Engineer: How does a nanobody grip a site where greasy side chains lie among charges and loop backbone that needs hydrogen-bond partners? The target is a helix-hairpin-helix domain-containing protein from Paraglaciecola.

Target: MMNKYTVAFLFSLSSLLFLPSFLHAAPVKNEASQVKTVKVNINTAHLEELILLPGIGAKKAQSIIEYRTKNGKFKSLNELTEVKGIGSKMLQKLEGRIKLN

Starting nanobody: QVQLQESGGGLVQAGGSLRLSCAASGSTLPIYAAGWYRQAPGKQRELVAAIVDEGNIIYANSVKGRFTISRDNAANTVYLQMNSLKPEDTAVYYCNVIYLPPGGGLLVYWGQGTQVTVSS

Backbone model:
Amino acid sequence: MMNKYTVAFLFSLSSLLFLPSFLHAAPVKNEASQVKTVKVNINTAHLEELILLPGIGAKKAQSIIEYRTKNGKFKSLNELTEVKGIGSKMLQKLEGRIKLN
Amino acid sequence: QVQLQESGGGLVQAGGSLRLSCAASGSTLPIYAAGWYRQAPGKQRELVAAIVDEGNIIYANSVKGRFTISRDNAANTVYLQMNSLKPEDTAVYYCNVIYLPPGGGLLVYWGQGTQVTVSS
Repeated sequence: MMNKYTVAFLFSLSSLLFLPSFLHAAPVKNEASQVKTVKVNINTAHLEELILLPGIGAKKAQSIIEYRTKNGKFKSLNELTEVKGIGSKMLQKLEGRIKLN
Repeated sequence: QVQLQESGGGLVQAGGSLRLSCAASGSTLPIYAAGWYRQAPGKQRELVAAIVDEGNIIYANSVKGRFTISRDNAANTVYLQMNSLKPEDTAVYYCNVIYLPPGGGLLVYWGQGTQVTVSS
């Protein structure tokens, strides 16, 4: 015959049995998914990729696209200095952040 | 190590608003660029909005006038305010953060993604 104390004990035990599962199911992941070191391919990159280059805004990025459309793929990194608004100082800032292939 | 904490996603009715946040920690470099991408089931991931350096902002045409990207440099946090939401905006939204290391390249970090569901 169950009395009020037996019923109260059973409810308390049920609550205790759920706590470990609840805490185990609640971890929050804050980790970045991966690290990539990326260079921008100036022969294939779209506008939104080209503007990631330091000193390359929308105008210069469009000029890069126009140049390679008219003249073909860049054959050297120095050829970037043929693009309007890109001089040797800017090419130095781009060094190590761009590729042809 | 760099960690990105994305928040602000969820379920919302069409016409509603959500604000996504992406807080970056663990780098000594300032954020150079950040963006939000989204991927709907069966579709390729697409750029939604990006902010590059101090002034270059890009939006996908489908979100112009409805979405606003911004950042708080002191908090290392990037935001996407999404207004006038449509069922077509339903996707997993990924934060991306980019650093310029002195040795070259771009350091690119991705968040885990946050679900946005817009019901009719």

Analyst: It starts with CDR1 and CDR2 against target I51 and L52, and CDR3 pairing with target backbone. Numbering is sequential along each chain, not an antibody scheme. All structures and binding effects here are computed, not measured. Each trial edits the best design so far, the template.

Engineer: The first trial is Y32F/L100N. Binder Y32 hydrogen-bonds to the backbone of target L52 and L53, while binder L100 rests against target P54 and R97. What happens?

Analyst: Predicted binding is greatly reduced, with no reliable pose. Losing the hydroxyl, the leucine's nonpolar surface or both could be responsible.

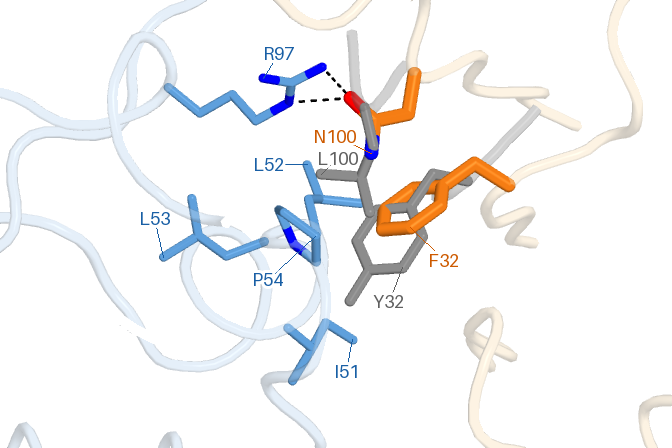
Y32F/L100N beside target I51 to P54 and R97, with old side chains gray, new ones orange and target residues blue. Only one of the repeated predictions is pictured each time, with dashes for its possible hydrogen bonds; only those that persist from model to model count as bonds in the text.

Engineer: And L100N/G105Y/Y109K? Besides L100's packing, this involves binder G105's backbone bonds to target G96 and R97, and binder Y109's contact with target Q34 and V35.

Analyst: The predicted effect is strongly negative. The pose is uncertain, so none of these CDR3 edits can be singled out.

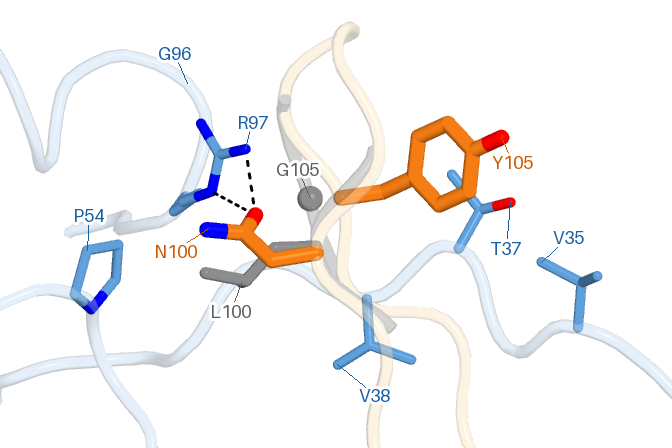
G105Y and L100N near target V38, P54, G96 and R97.

Engineer: What about L100F alone, where leucine meets target P54 and R97?

Analyst: It is predicted to bind far worse, again without a dependable pose. Phenylalanine is also nonpolar, so size or shape probably matters here.

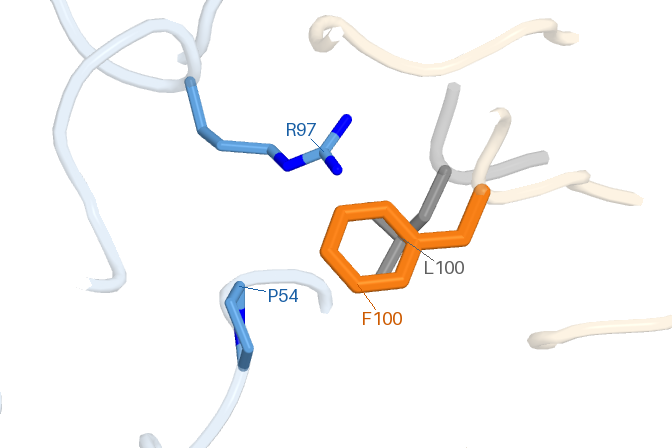
L100F with target P54 and R97.

Engineer: How does N56L/G105Y fare? The asparagine grazes target G57, and the glycine bonds to target G96 and R97.

Analyst: It is expected to be a much weaker binder, and its placement is unresolved. G105Y is a suspect, since glycine allows backbone shapes that tyrosine resists, but it isn't isolated.

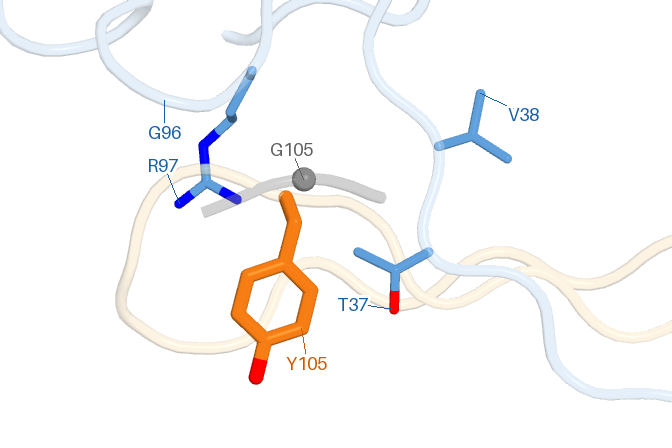
G105Y overlaid on the earlier pose, near target T37, V38, G96 and R97.

Engineer: And P101N/L106M/Y109I? The proline's backbone bonds to target R97, the leucine pairs with target V38 and touches target L52, and the tyrosine meets target Q34 and V35.

Analyst: These edits are expected to hurt badly. No trustworthy pose emerges, so contacts can't say why.

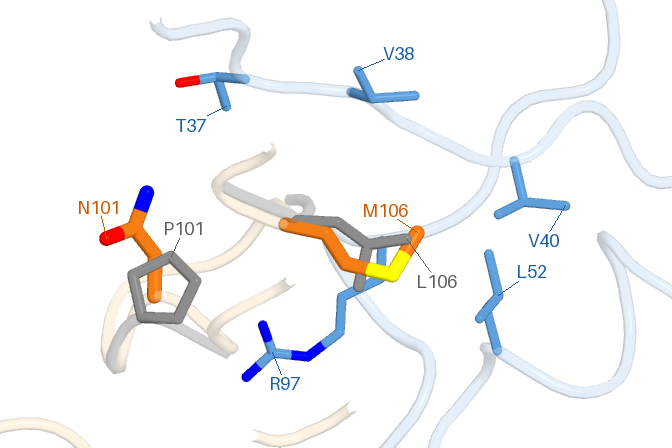
L106M and P101N overlaid on the earlier pose, near target V38, L52 and R97.

Engineer: What does Y32W do? The tyrosine leans on target L52 and bonds to target backbone at L52 and L53.

Analyst: Predicted binding is improved, and this becomes the template. In a shifted pose, tryptophan keeps the bond to target L52 and lies against target P54. Its indole plausibly suits the spot by combining a hydrogen-bond donor with a broad face for proline.

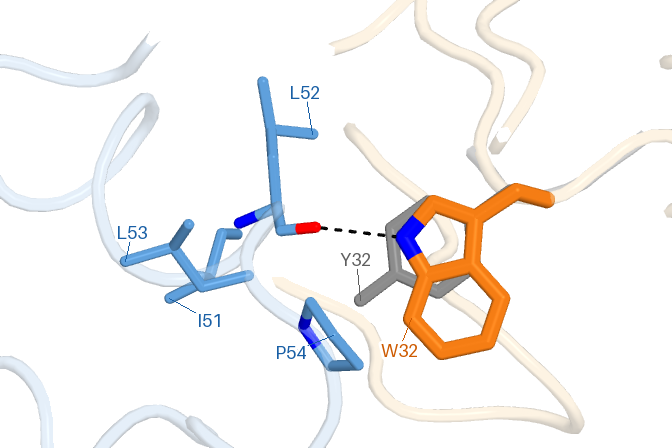
Y32W with target I51, L52, L53 and P54.

Engineer: And I58L/I98V, where the isoleucines touch target I51 and L52, respectively?

Analyst: The pair is predicted to bind better and is carried forward. The pose adjusts, with binder L58 reaching target E48 as well as I51, and binder V98 still on target L52. The nonpolar fit may be better, though neither edit earns the credit alone.

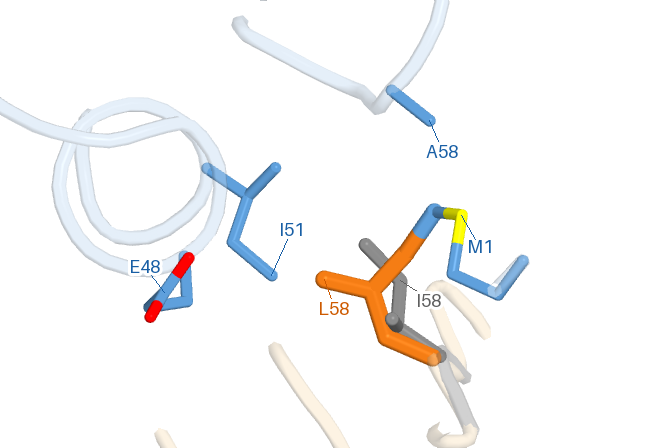
I58L near target E48, I51 and A58, with the earlier binder laid onto the variant's pose.

Engineer: What about L106F? The leucine pairs with the backbone of target V38 and contacts target L52.

Analyst: The predicted effect is negative. The backbone bond survives, and the ring adds packing against target V38, V40, L53 and R97 as the pose moves. Those contacts don't explain the loss.

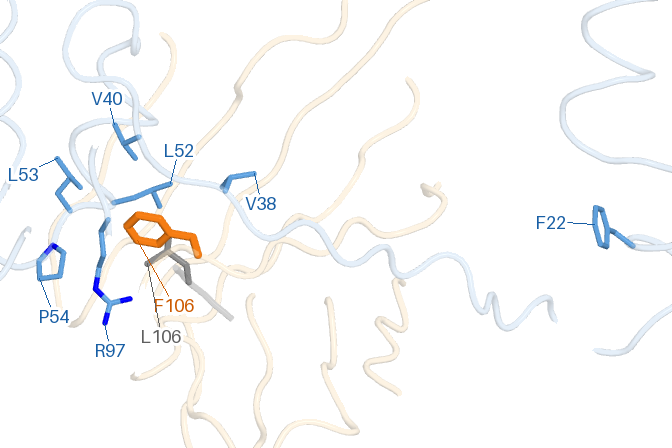
L106F among target V38, V40, L52, L53 and R97.

Engineer: And W32Y/P101T? The tryptophan engages target L52 and P54, and the proline's backbone bonds to target R97.

Analyst: Predicted binding falls sharply. Both hydrogen bonds persist, but tyrosine sits on target L52 instead of P54, and binder V52 loses target L52. Poorer packing may be the cause, though threonine could also loosen CDR3.

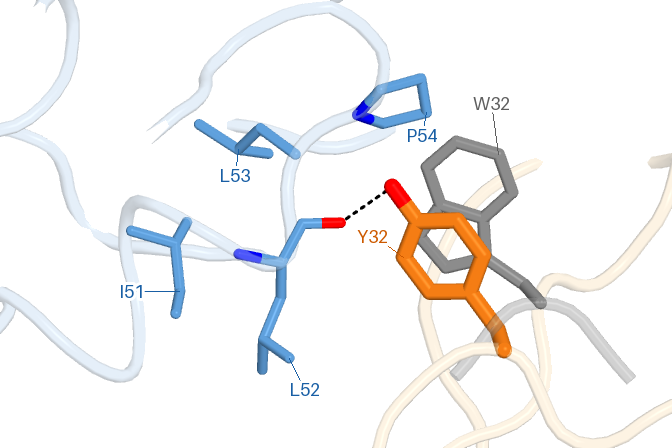
W32Y with target I51, L52, L53 and P54.

Engineer: Suppose the same tryptophan edit comes as W32Y/L58I, with the leucine starting against target E48 and I51?

Analyst: That is also expected to be a far weaker binder. Tyrosine touches target P54 without the hydrogen bond, isoleucine keeps only target I51, and binder V52 leaves target I51 and L52. Both trials remove tryptophan, which supports its importance.

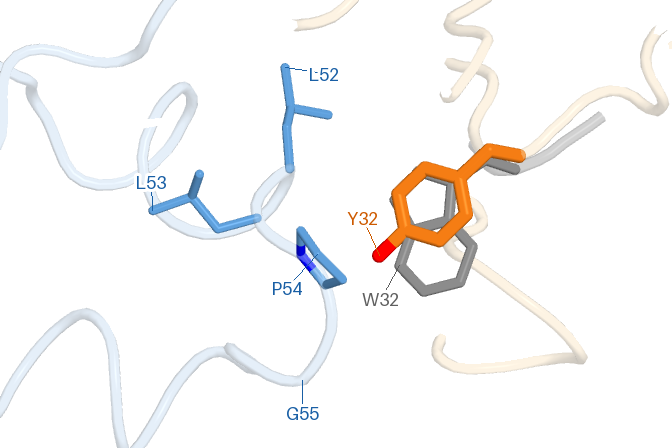
W32Y with target L52, L53, P54 and G55.

Engineer: How about A33G/G55S/L106F? The alanine brushes target L52, the glycine has no steady partner, and the leucine holds target V38 and L52.

Analyst: The predicted effect is positive, and all three enter the template. Binder G33 and S55 only skim target L52 and K4, respectively. The phenylalanine keeps the backbone pairing and nestles among target V40, L52, L53 and R97, while binder N56 gains a bond to the backbone of target A58. Since L106F alone is unfavorable, the other edits may help by letting the loops settle differently.

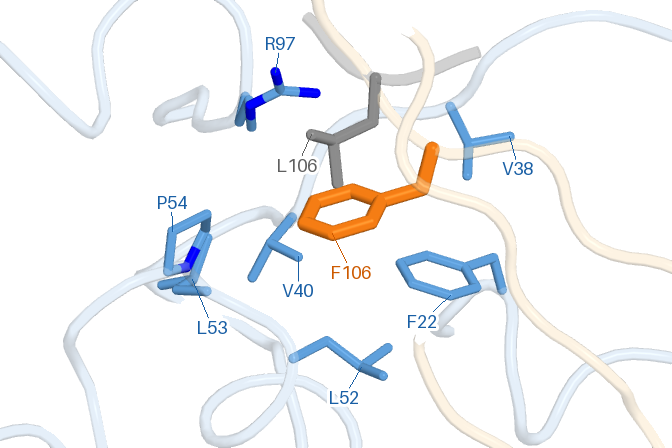
L106F among target V38, V40, L52, L53 and R97.

Engineer: And E54F/G105W/F106Y? The glutamate has no stable contact, the glycine bonds to target G96 and R97, and the phenylalanine occupies that cluster around target L52.

Analyst: It is predicted to bind much worse. Binder F54 finds no partner, and binder Y106 bonds to the backbone of target L52 but loses target L53 and R97. Binder W105 lies on target T37, V38 and K39 without glycine's bonds, a plausible part of the cost.

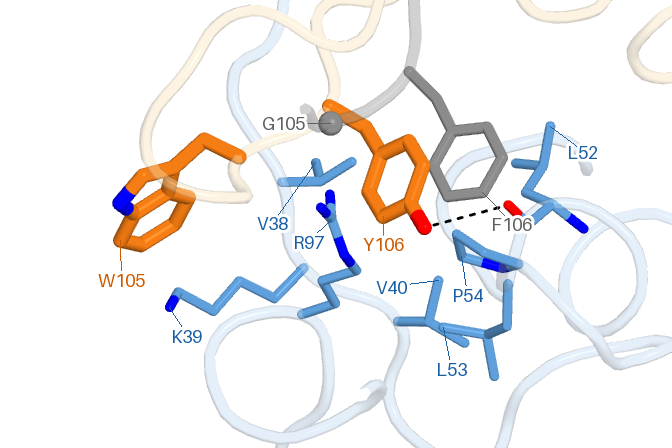
F106Y and G105W near target V38, K39, V40, L52 and R97.

Engineer: What does G105R do alone, given those bonds to target G96 and R97?

Analyst: It is expected to hurt. Both bonds vanish from this position, and arginine lies along target T37, V38 and the likewise positive K39, although binder G104 picks up target R97. Repulsion may contribute, but uncharged tryptophan loses the same bonds, suggesting that bulk disturbs this turn.

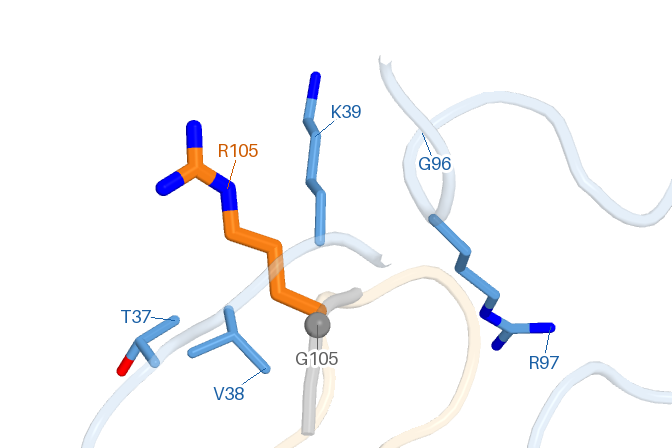
G105R with target T37, V38, K39, G96 and R97.

Engineer: And F106L, replacing the ring against target V40, L52, L53 and R97?

Analyst: Predicted binding is essentially unchanged, so the template keeps phenylalanine. Leucine retains the backbone pairing and touches target V38 and L52, while binder V108 gains a backbone bond to target K36. The ring seems dispensable, which points to A33G, G55S or both for the earlier gain.

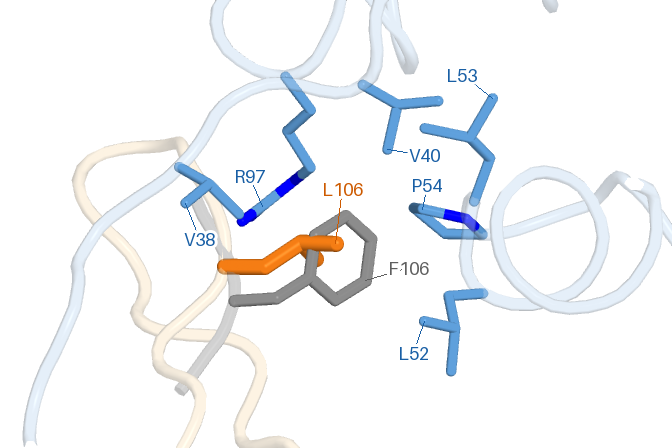
F106L among target V38, V40, L52, L53 and R97.

Engineer: What about E54V/S55W/P101N? The glutamate lacks a steady partner, the serine skims target K4, and the proline's backbone bonds to target R97.

Analyst: Predicted binding is reduced. Binder V54 stays unengaged, and binder W55 grazes target G57. Binder N101 keeps the backbone bond and adds a hydrogen bond to target T37, but binder N56 loses target A58. A disturbed CDR2 or a floppier CDR3 could be responsible.

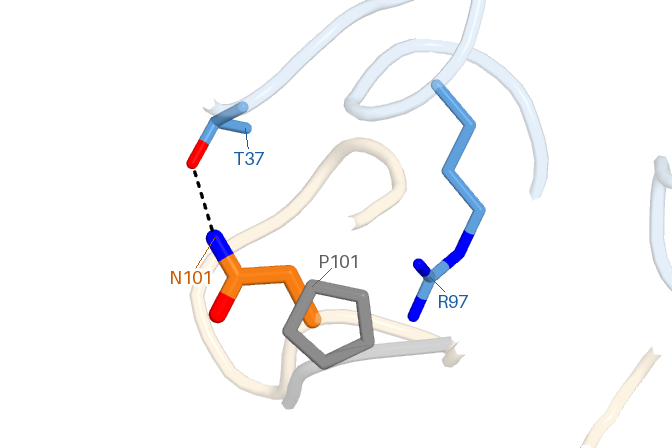
P101N with target T37 and R97.

Engineer: And L58I alone, where leucine now touches target L47, E48 and I51?

Analyst: The predicted effect is about neutral, and the template stays. Isoleucine reaches the same residues, so either isomer appears to fit.

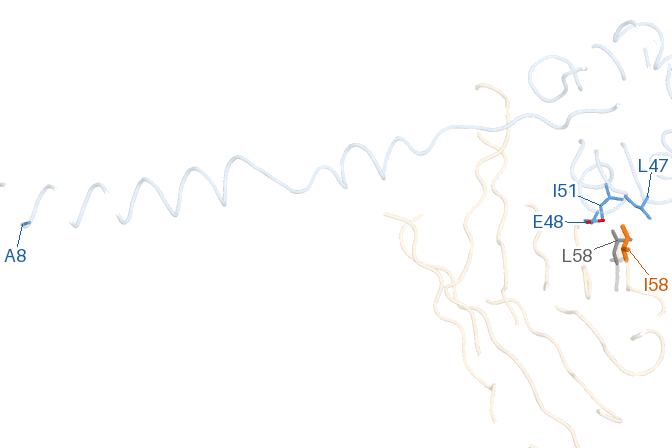
L58I with target A8, L47, E48 and I51.

Engineer: Which design comes out best?

Analyst: The one carrying Y32W/A33G/G55S/I58L/I98V/L106F. It is expected to be a far stronger binder than the start, and its interface is confidently modelled.

Final nanobody: QVQLQESGGGLVQAGGSLRLSCAASGSTLPIWGAGWYRQAPGKQRELVAAIVDESNILYANSVKGRFTISRDNAANTVYLQMNSLKPEDTAVYYCNVVYLPPGGGFLVYWGQGTQVTVSS

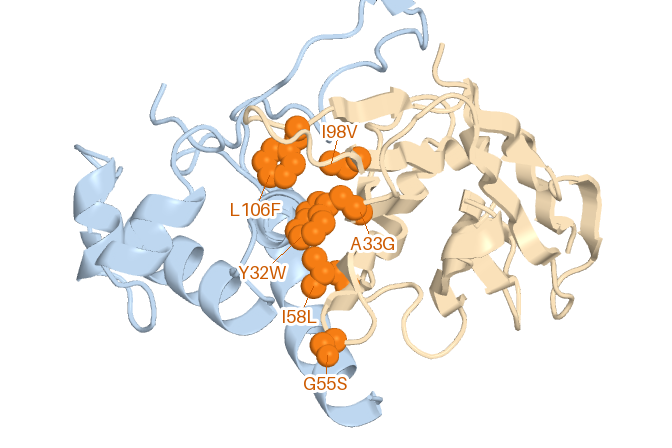
The whole final complex, with the target pale blue, the binder pale orange and side chains that differ from the start as orange spheres.

Engineer: So what does this target want from a binder?

Analyst: The predictions favor nonpolar cover over target I51 to P54, anchored by hydrogen bonds to target backbone. The clearest preference is tryptophan at binder 32, bonding to target L52 and covering target P54. Aliphatic side chains at binder 52, 58 and 98 extend that cover, with leucine or isoleucine serving at 58. Glycine at binder 33 and serine at 55 are favored together, though their separate roles are unknown.

In CDR3, the predictions favor leucine at 100 against target P54 and R97, glycine at 105 for its backbone bonds, and phenylalanine or leucine at 106, paired with target V38. Proline at binder 101 looks worth keeping, though it is only ever replaced alongside other edits. The predictions argue against phenylalanine at binder 100, against bulky or positive side chains at binder 105, and against assuming that extra contacts mean a better design.